The target is a bacterial PadR-type transcription regulator protein: MNIEDWKSQIKRGSLEFGILLMISKRSYYGYEIISELNKWQILAAKESTIYPLLRRLLKEGFLSSYWQETTEGLPPRKYYSITDTGKTYLAAMSVEWENLLAAIEGLRDG

The starting design is a 79-residue minibinder: GADSPRGLELQAQIASLRAQMKVKLGEFYAKAGEIQADGSLSNDEKEDEHNIAETRTYKSAEPQTKELEAAKAELAALQ

The site on the target combines a helical face (Y31, E47, Y51, R55), strand residues (W67, R77, K78) and a loop that includes E72 through P76. The binder's first helix meets the loop, while its second spans the site. All structures and effects on binding described here are computed rather than measured.

## Design 1: positions 11 and 17

Introduced into the starting design, Q to E at position 11 and L to V at position 17 produce no net change in predicted binding. Neither first-helix position holds a steady contact with the target before or after, and the starting design remains the current lead.

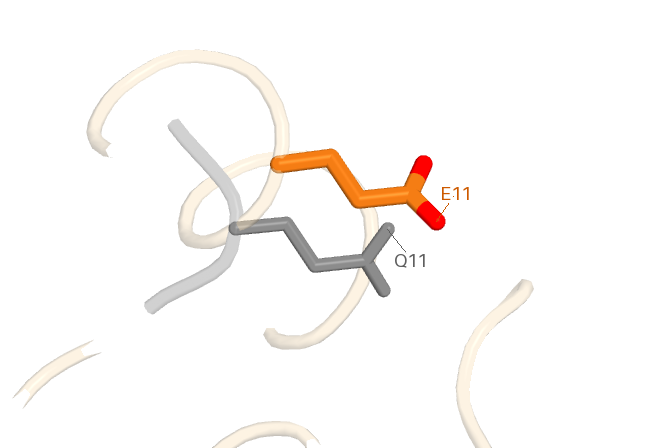
Q to E at position 11, old side chain gray and new orange, with no target residue (blue in other close-ups) near enough to draw. Here and below, any dashes link polar atoms that lie close in one sampled model; only those that persist from model to model count as bonds in the text.

## Design 2: positions 21 and 48

The variant with M to I at position 21 and D to T at position 48 is predicted to bind worse than the current lead. Binder M21 had rested against target E72 and L74, and binder D48 had formed a salt bridge with target R55. The variant cannot be placed reliably, so the lost charge is only a possible cause.

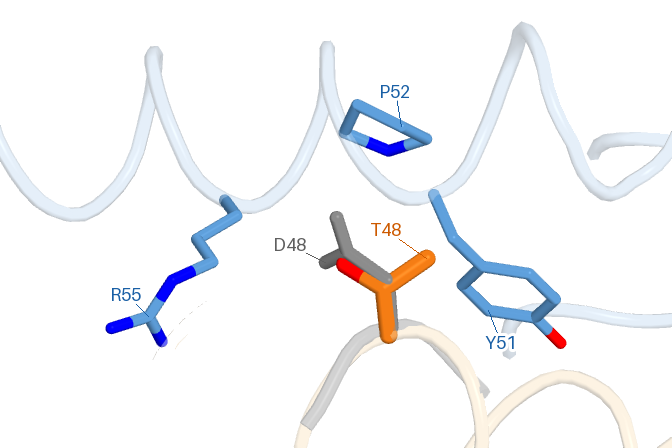
D to T at position 48, with target Y51, P52 and R55.

## Design 3: position 69

Swap E to Y at position 69, and the binder is expected to bind much like the current lead. Tyrosine packs against target E72, replacing a close approach of like charges, but binder K59 loses its salt bridge to target E47. The effects may cancel, and the mutation is not kept.

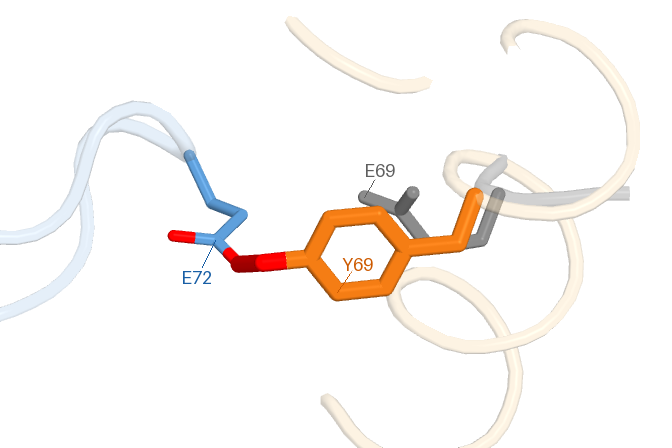
E to Y at position 69, beside target E72.

## Design 4: positions 52 and 54

Introduced together, I to R at position 52 and E to W at position 54 produce a predicted loss in binding. Both lie in the second helix. Tryptophan gains packing against target Y29, Y31, P75 and R77, but arginine only grazes target E47, where isoleucine had fitted against target E47, S48 and Y51. That lost fit may outweigh the gain, although neither mutation is tested alone.

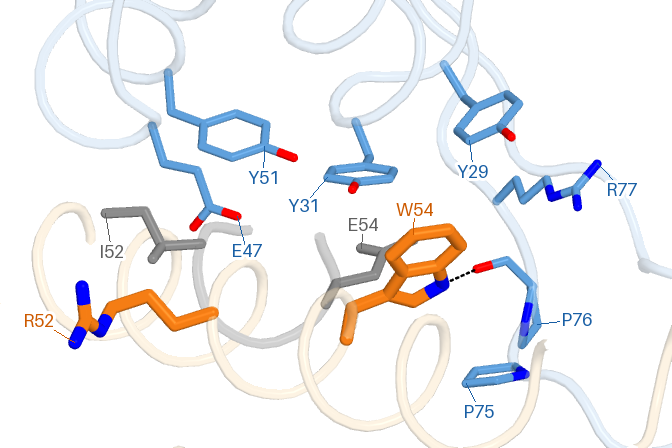
I to R at position 52 and E to W at position 54, with target Y31, E47, Y51 and P75.

## Design 5: positions 25 and 28

The variant carrying L to E at position 25 and F to D at position 28 is modelled as a far worse binder. The original first-helix residues both covered target P75, with leucine also reaching target G73 and L74. No reliable pose emerges, but carboxylates plausibly suit this nonpolar surface poorly.

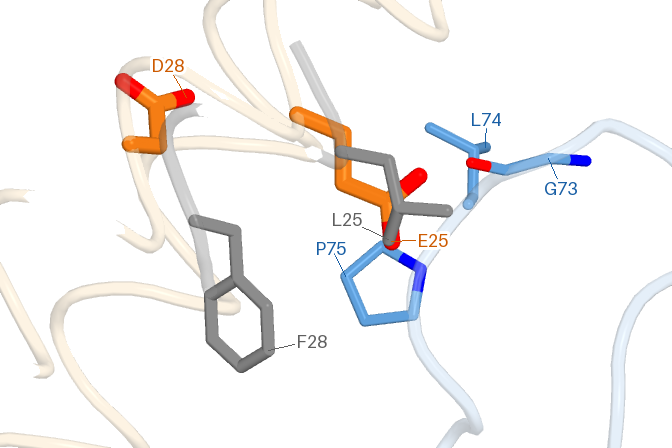
L to E at position 25 and F to D at position 28, with target G73, L74 and P75.

## Design 6: position 54

Change E to H at position 54, and predicted binding becomes stronger. Glutamate only brushed the target, whereas histidine packs against target P75 and hydrogen-bonds to the backbone of target P76. Unlike a carboxylate, histidine can donate a hydrogen bond to a backbone carbonyl, which may explain the gain. This design becomes the current lead.

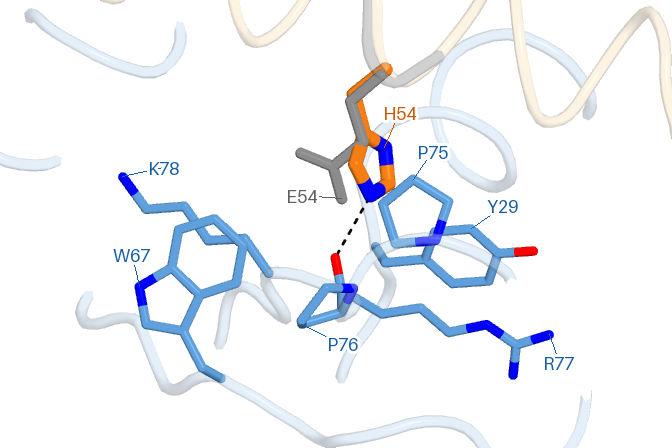
E to H at position 54, with target W67, P75 and P76.

## Design 7: positions 18 and 62

In the current lead, R to K at position 18 and E to D at position 62 produce no net change in computed binding. Position 18 loses its salt bridge to target E72, and the shorter aspartate still touches target Y31 but no longer hydrogen-bonds to it. New packing elsewhere on the target loop may compensate. Neither mutation is kept.

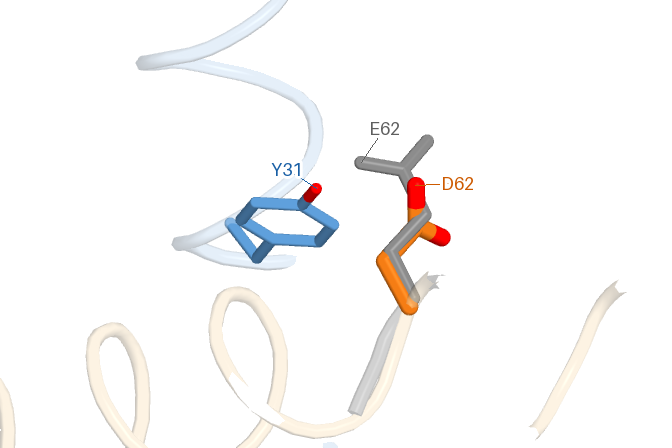
E to D at position 62, beside target Y31.

## Design 8: position 18

With R to K at position 18 alone, the variant is predicted to be as good a binder as the current lead, which stays in place. Binder positions 18 and 72 both lose their salt bridges to target E72, suggesting that these pairings contribute little or are easily offset.

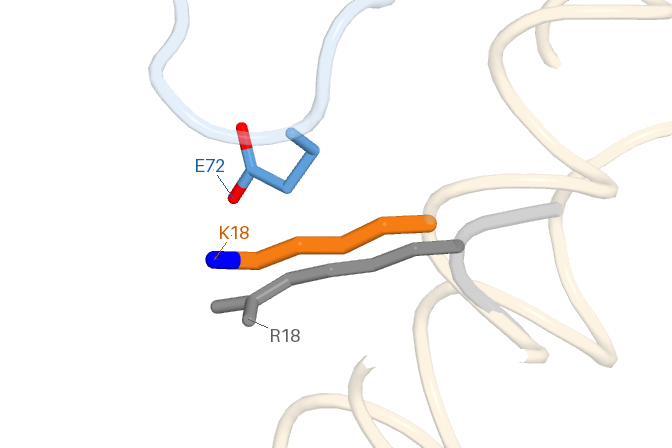
R to K at position 18, beside target E72.

## Design 9: positions 54 and 72

Substitute H to L at position 54 and K to Q at position 72, and modelled binding stays about the same. Leucine cannot hydrogen-bond to target P76, but it retains contact with target P75 and adds target W67, perhaps an even trade. Glutamine gives up the salt bridge to target E72. The current lead is unchanged.

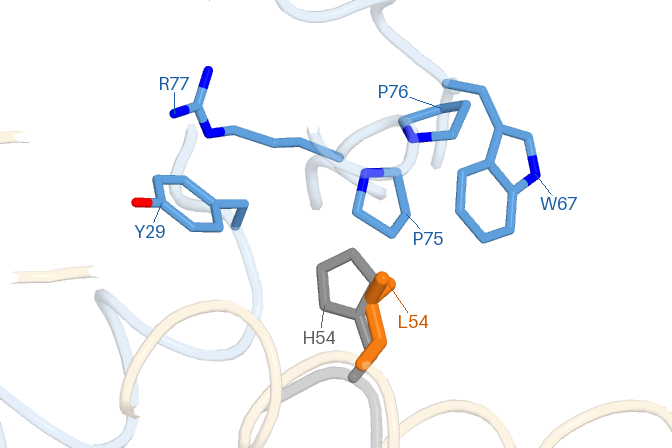
H to L at position 54, with target W67, P75 and P76.

## Design 10: position 58

Introduced into the current lead, Y to N at position 58 produces a loss in predicted binding. This second-helix tyrosine lay against target Y29, Y31, L74, P75 and R77, hydrogen-bonding to that arginine and to the proline's backbone. Asparagine keeps only the bond to target R77, and is probably too small to replace the ring.

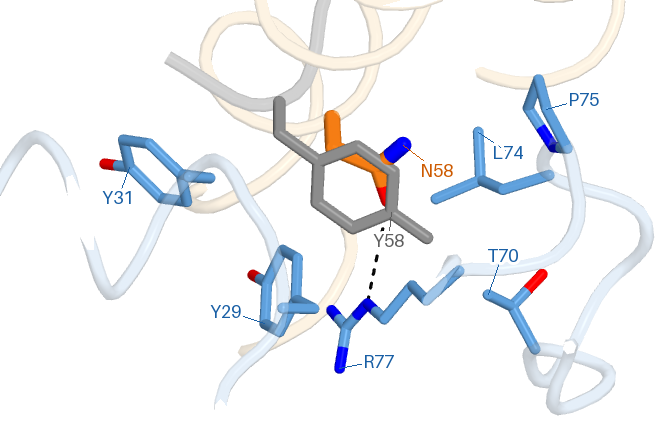
Y to N at position 58, with target Y29, Y31, P75 and R77.

## Design 11: position 54

The variant with H to N at position 54 is predicted to be a better binder, and becomes the current lead. Asparagine keeps the hydrogen bond to the target P76 backbone without leaning on target P75. Its compactness may let the binder seat better, since binder M21, D48 and I52 gain packing on target E72, R55 and Y51, respectively.

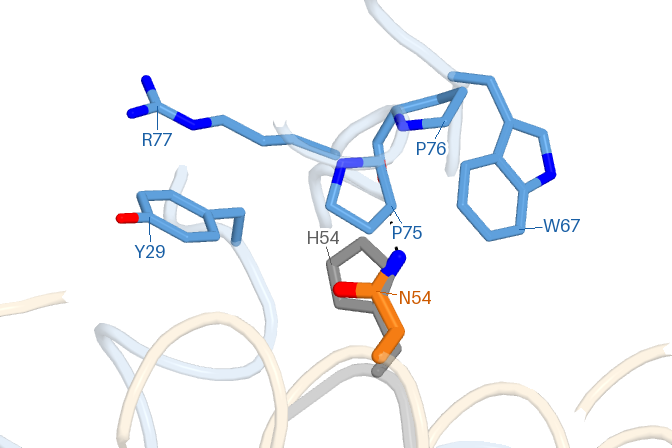
H to N at position 54, with target P75, P76 and R77.

## Design 12: position 54

Swap N to Q at position 54, and the binder ends up far weaker in the prediction. Glutamine preserves the bond to target P76 and touches target P75, yet binder Y58 loses its hydrogen bond to target R77, and binder D48 and T55 lose some packing. The extra methylene may displace these neighbours, though the contacts hardly explain so large a loss.

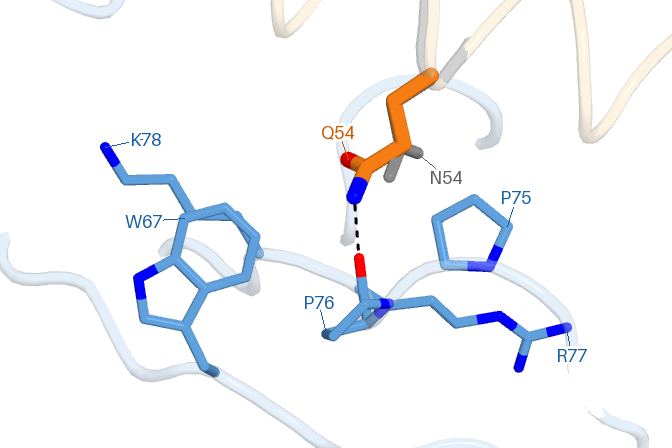
N to Q at position 54, with target P75, P76 and R77.

## Design 13: positions 17 and 54

Together, L to V at position 17 and N to L at position 54 reduce computed binding. Position 17 again makes no steady contact. Leucine exchanges the backbone hydrogen bond for packing on target W67 and P75, while binder Y58 loses its bond to target R77, making position 54 the likelier cause.

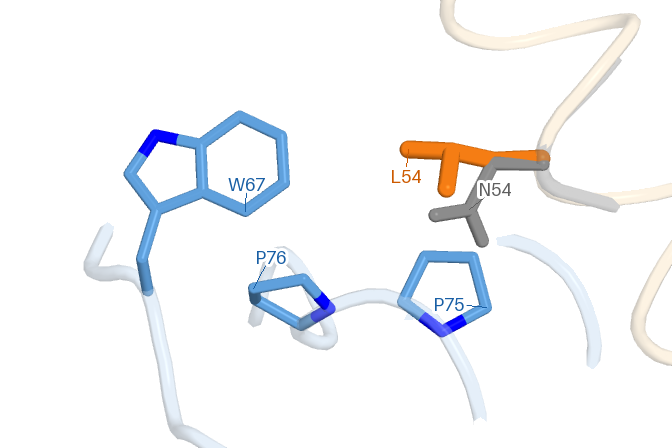
N to L at position 54, with target W67, P75 and P76.

## Design 14: positions 50 and 54

The variant combining H to D at position 50 and N to M at position 54 is expected to bind worse than the current lead. Aspartate loses histidine's glancing contact with target W67. Methionine, like leucine, meets target W67 and P75 without the backbone bond, and binder Y58 again loses its bond to target R77. Either mutation could contribute.

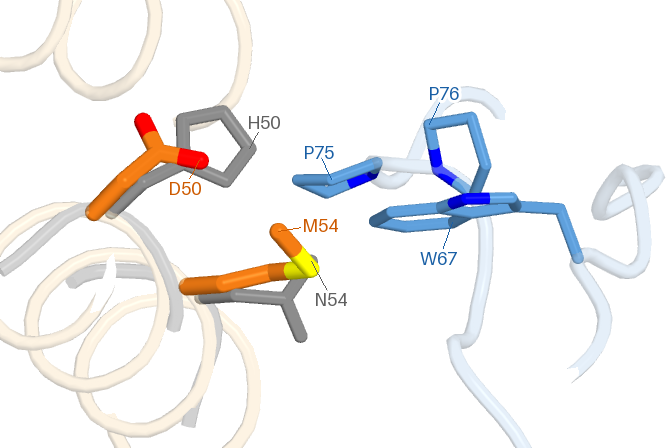
H to D at position 50 and N to M at position 54, with target W67, P75 and P76.

## Design 15: positions 52 and 58

Change I to Y at position 52 and Y to R at position 58, and predicted binding is far weaker. The isoleucine had packed on the target's helical face, and the tyrosine had linked target Y31 with the loop. Added bulk or charge may disrupt these fits, but without a dependable pose the cause remains open.

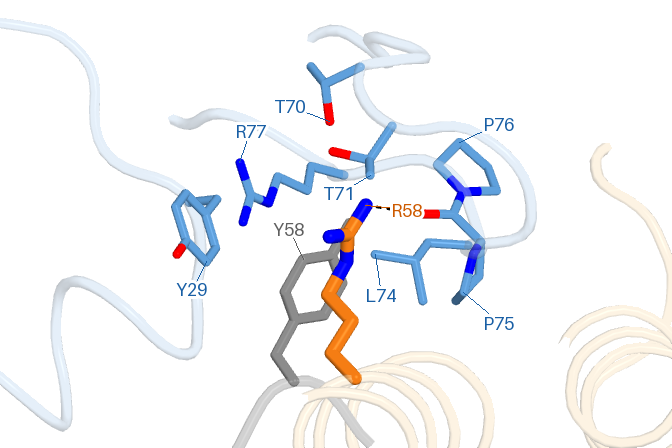
Y to R at position 58, with target Y29, L74, P75 and R77.

## Design 16: positions 57 and 72

Placed in the current lead, T to F at position 57 and K to Q at position 72 produce a loss in modelled binding. Phenylalanine extends threonine's contact with target P75 to target L74, while glutamine replaces the salt bridge to target E72 with a hydrogen bond. Binder M21, L25 and Y58 lose contacts, possibly because the ring crowds the loop.

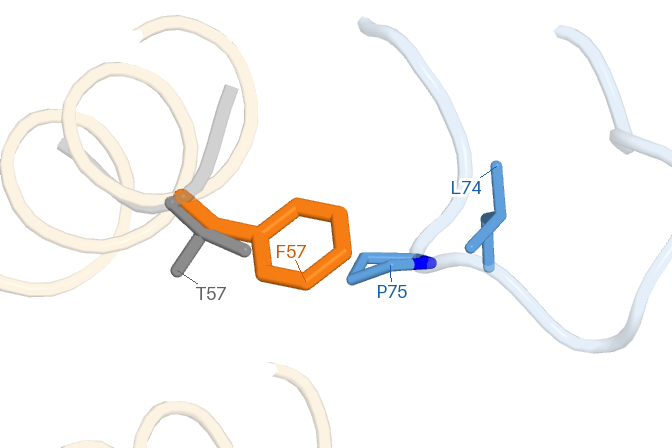
T to F at position 57, with target L74 and P75.

## Design 17: positions 50 and 51

The variant with H to Y at position 50 and N to G at position 51 is a better predicted binder, and both mutations are kept. Tyrosine packs against target W67, which histidine only grazed. Glycine replaces asparagine's packing on target Y51 with a hydrogen bond from its own backbone. Aromatic contact and a closer backbone approach may both help, but their effects are not separated.

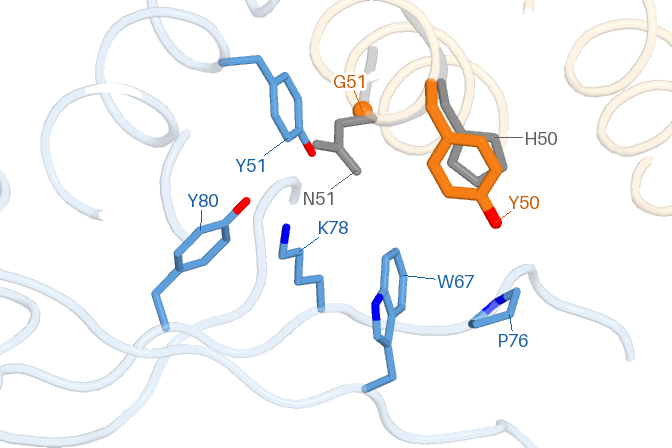
H to Y at position 50 and N to G at position 51, with target Y51 and W67.

## What the target favors

Design 17 is the best overall, carrying Y50, G51 and N54, and is predicted to bind far better than the start: GADSPRGLELQAQIASLRAQMKVKLGEFYAKAGEIQADGSLSNDEKEDEYGIANTRTYKSAEPQTKELEAAKAELAALQ

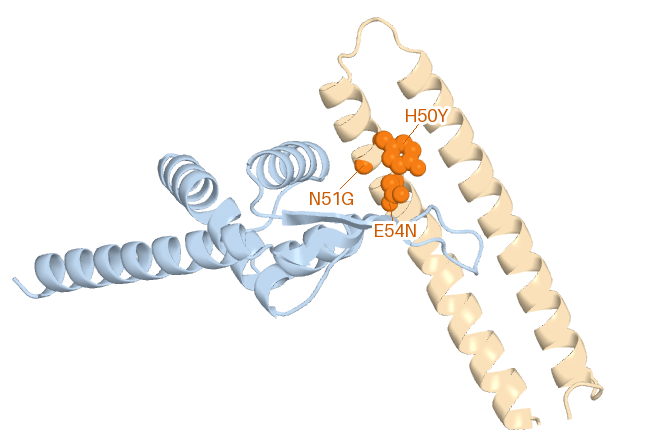
The final complex, with the target pale blue, the binder pale orange and side chains that differ from the start as orange spheres.

The predictions favor an interface carried by the binder's second helix. Position 58 suits a tyrosine that both packs and hydrogen-bonds, and position 54 does best with asparagine, a short polar side chain that reaches the target P76 backbone. Tyrosine at 50 and glycine at 51 are favored as a pair. Paired mutations also suggest keeping hydrophobic binder residues at 21, 25 and 28 against the target loop, isoleucine at 52, and an acid at 48 facing target R55. Salt bridges to target E72 appear less important.

The predictions disfavor acids against the loop's nonpolar surface, removal of the ring at binder position 58, and longer replacements for binder N54, even the chemically similar glutamine. Extra packing at one position is best avoided when it costs neighbouring residues their fit.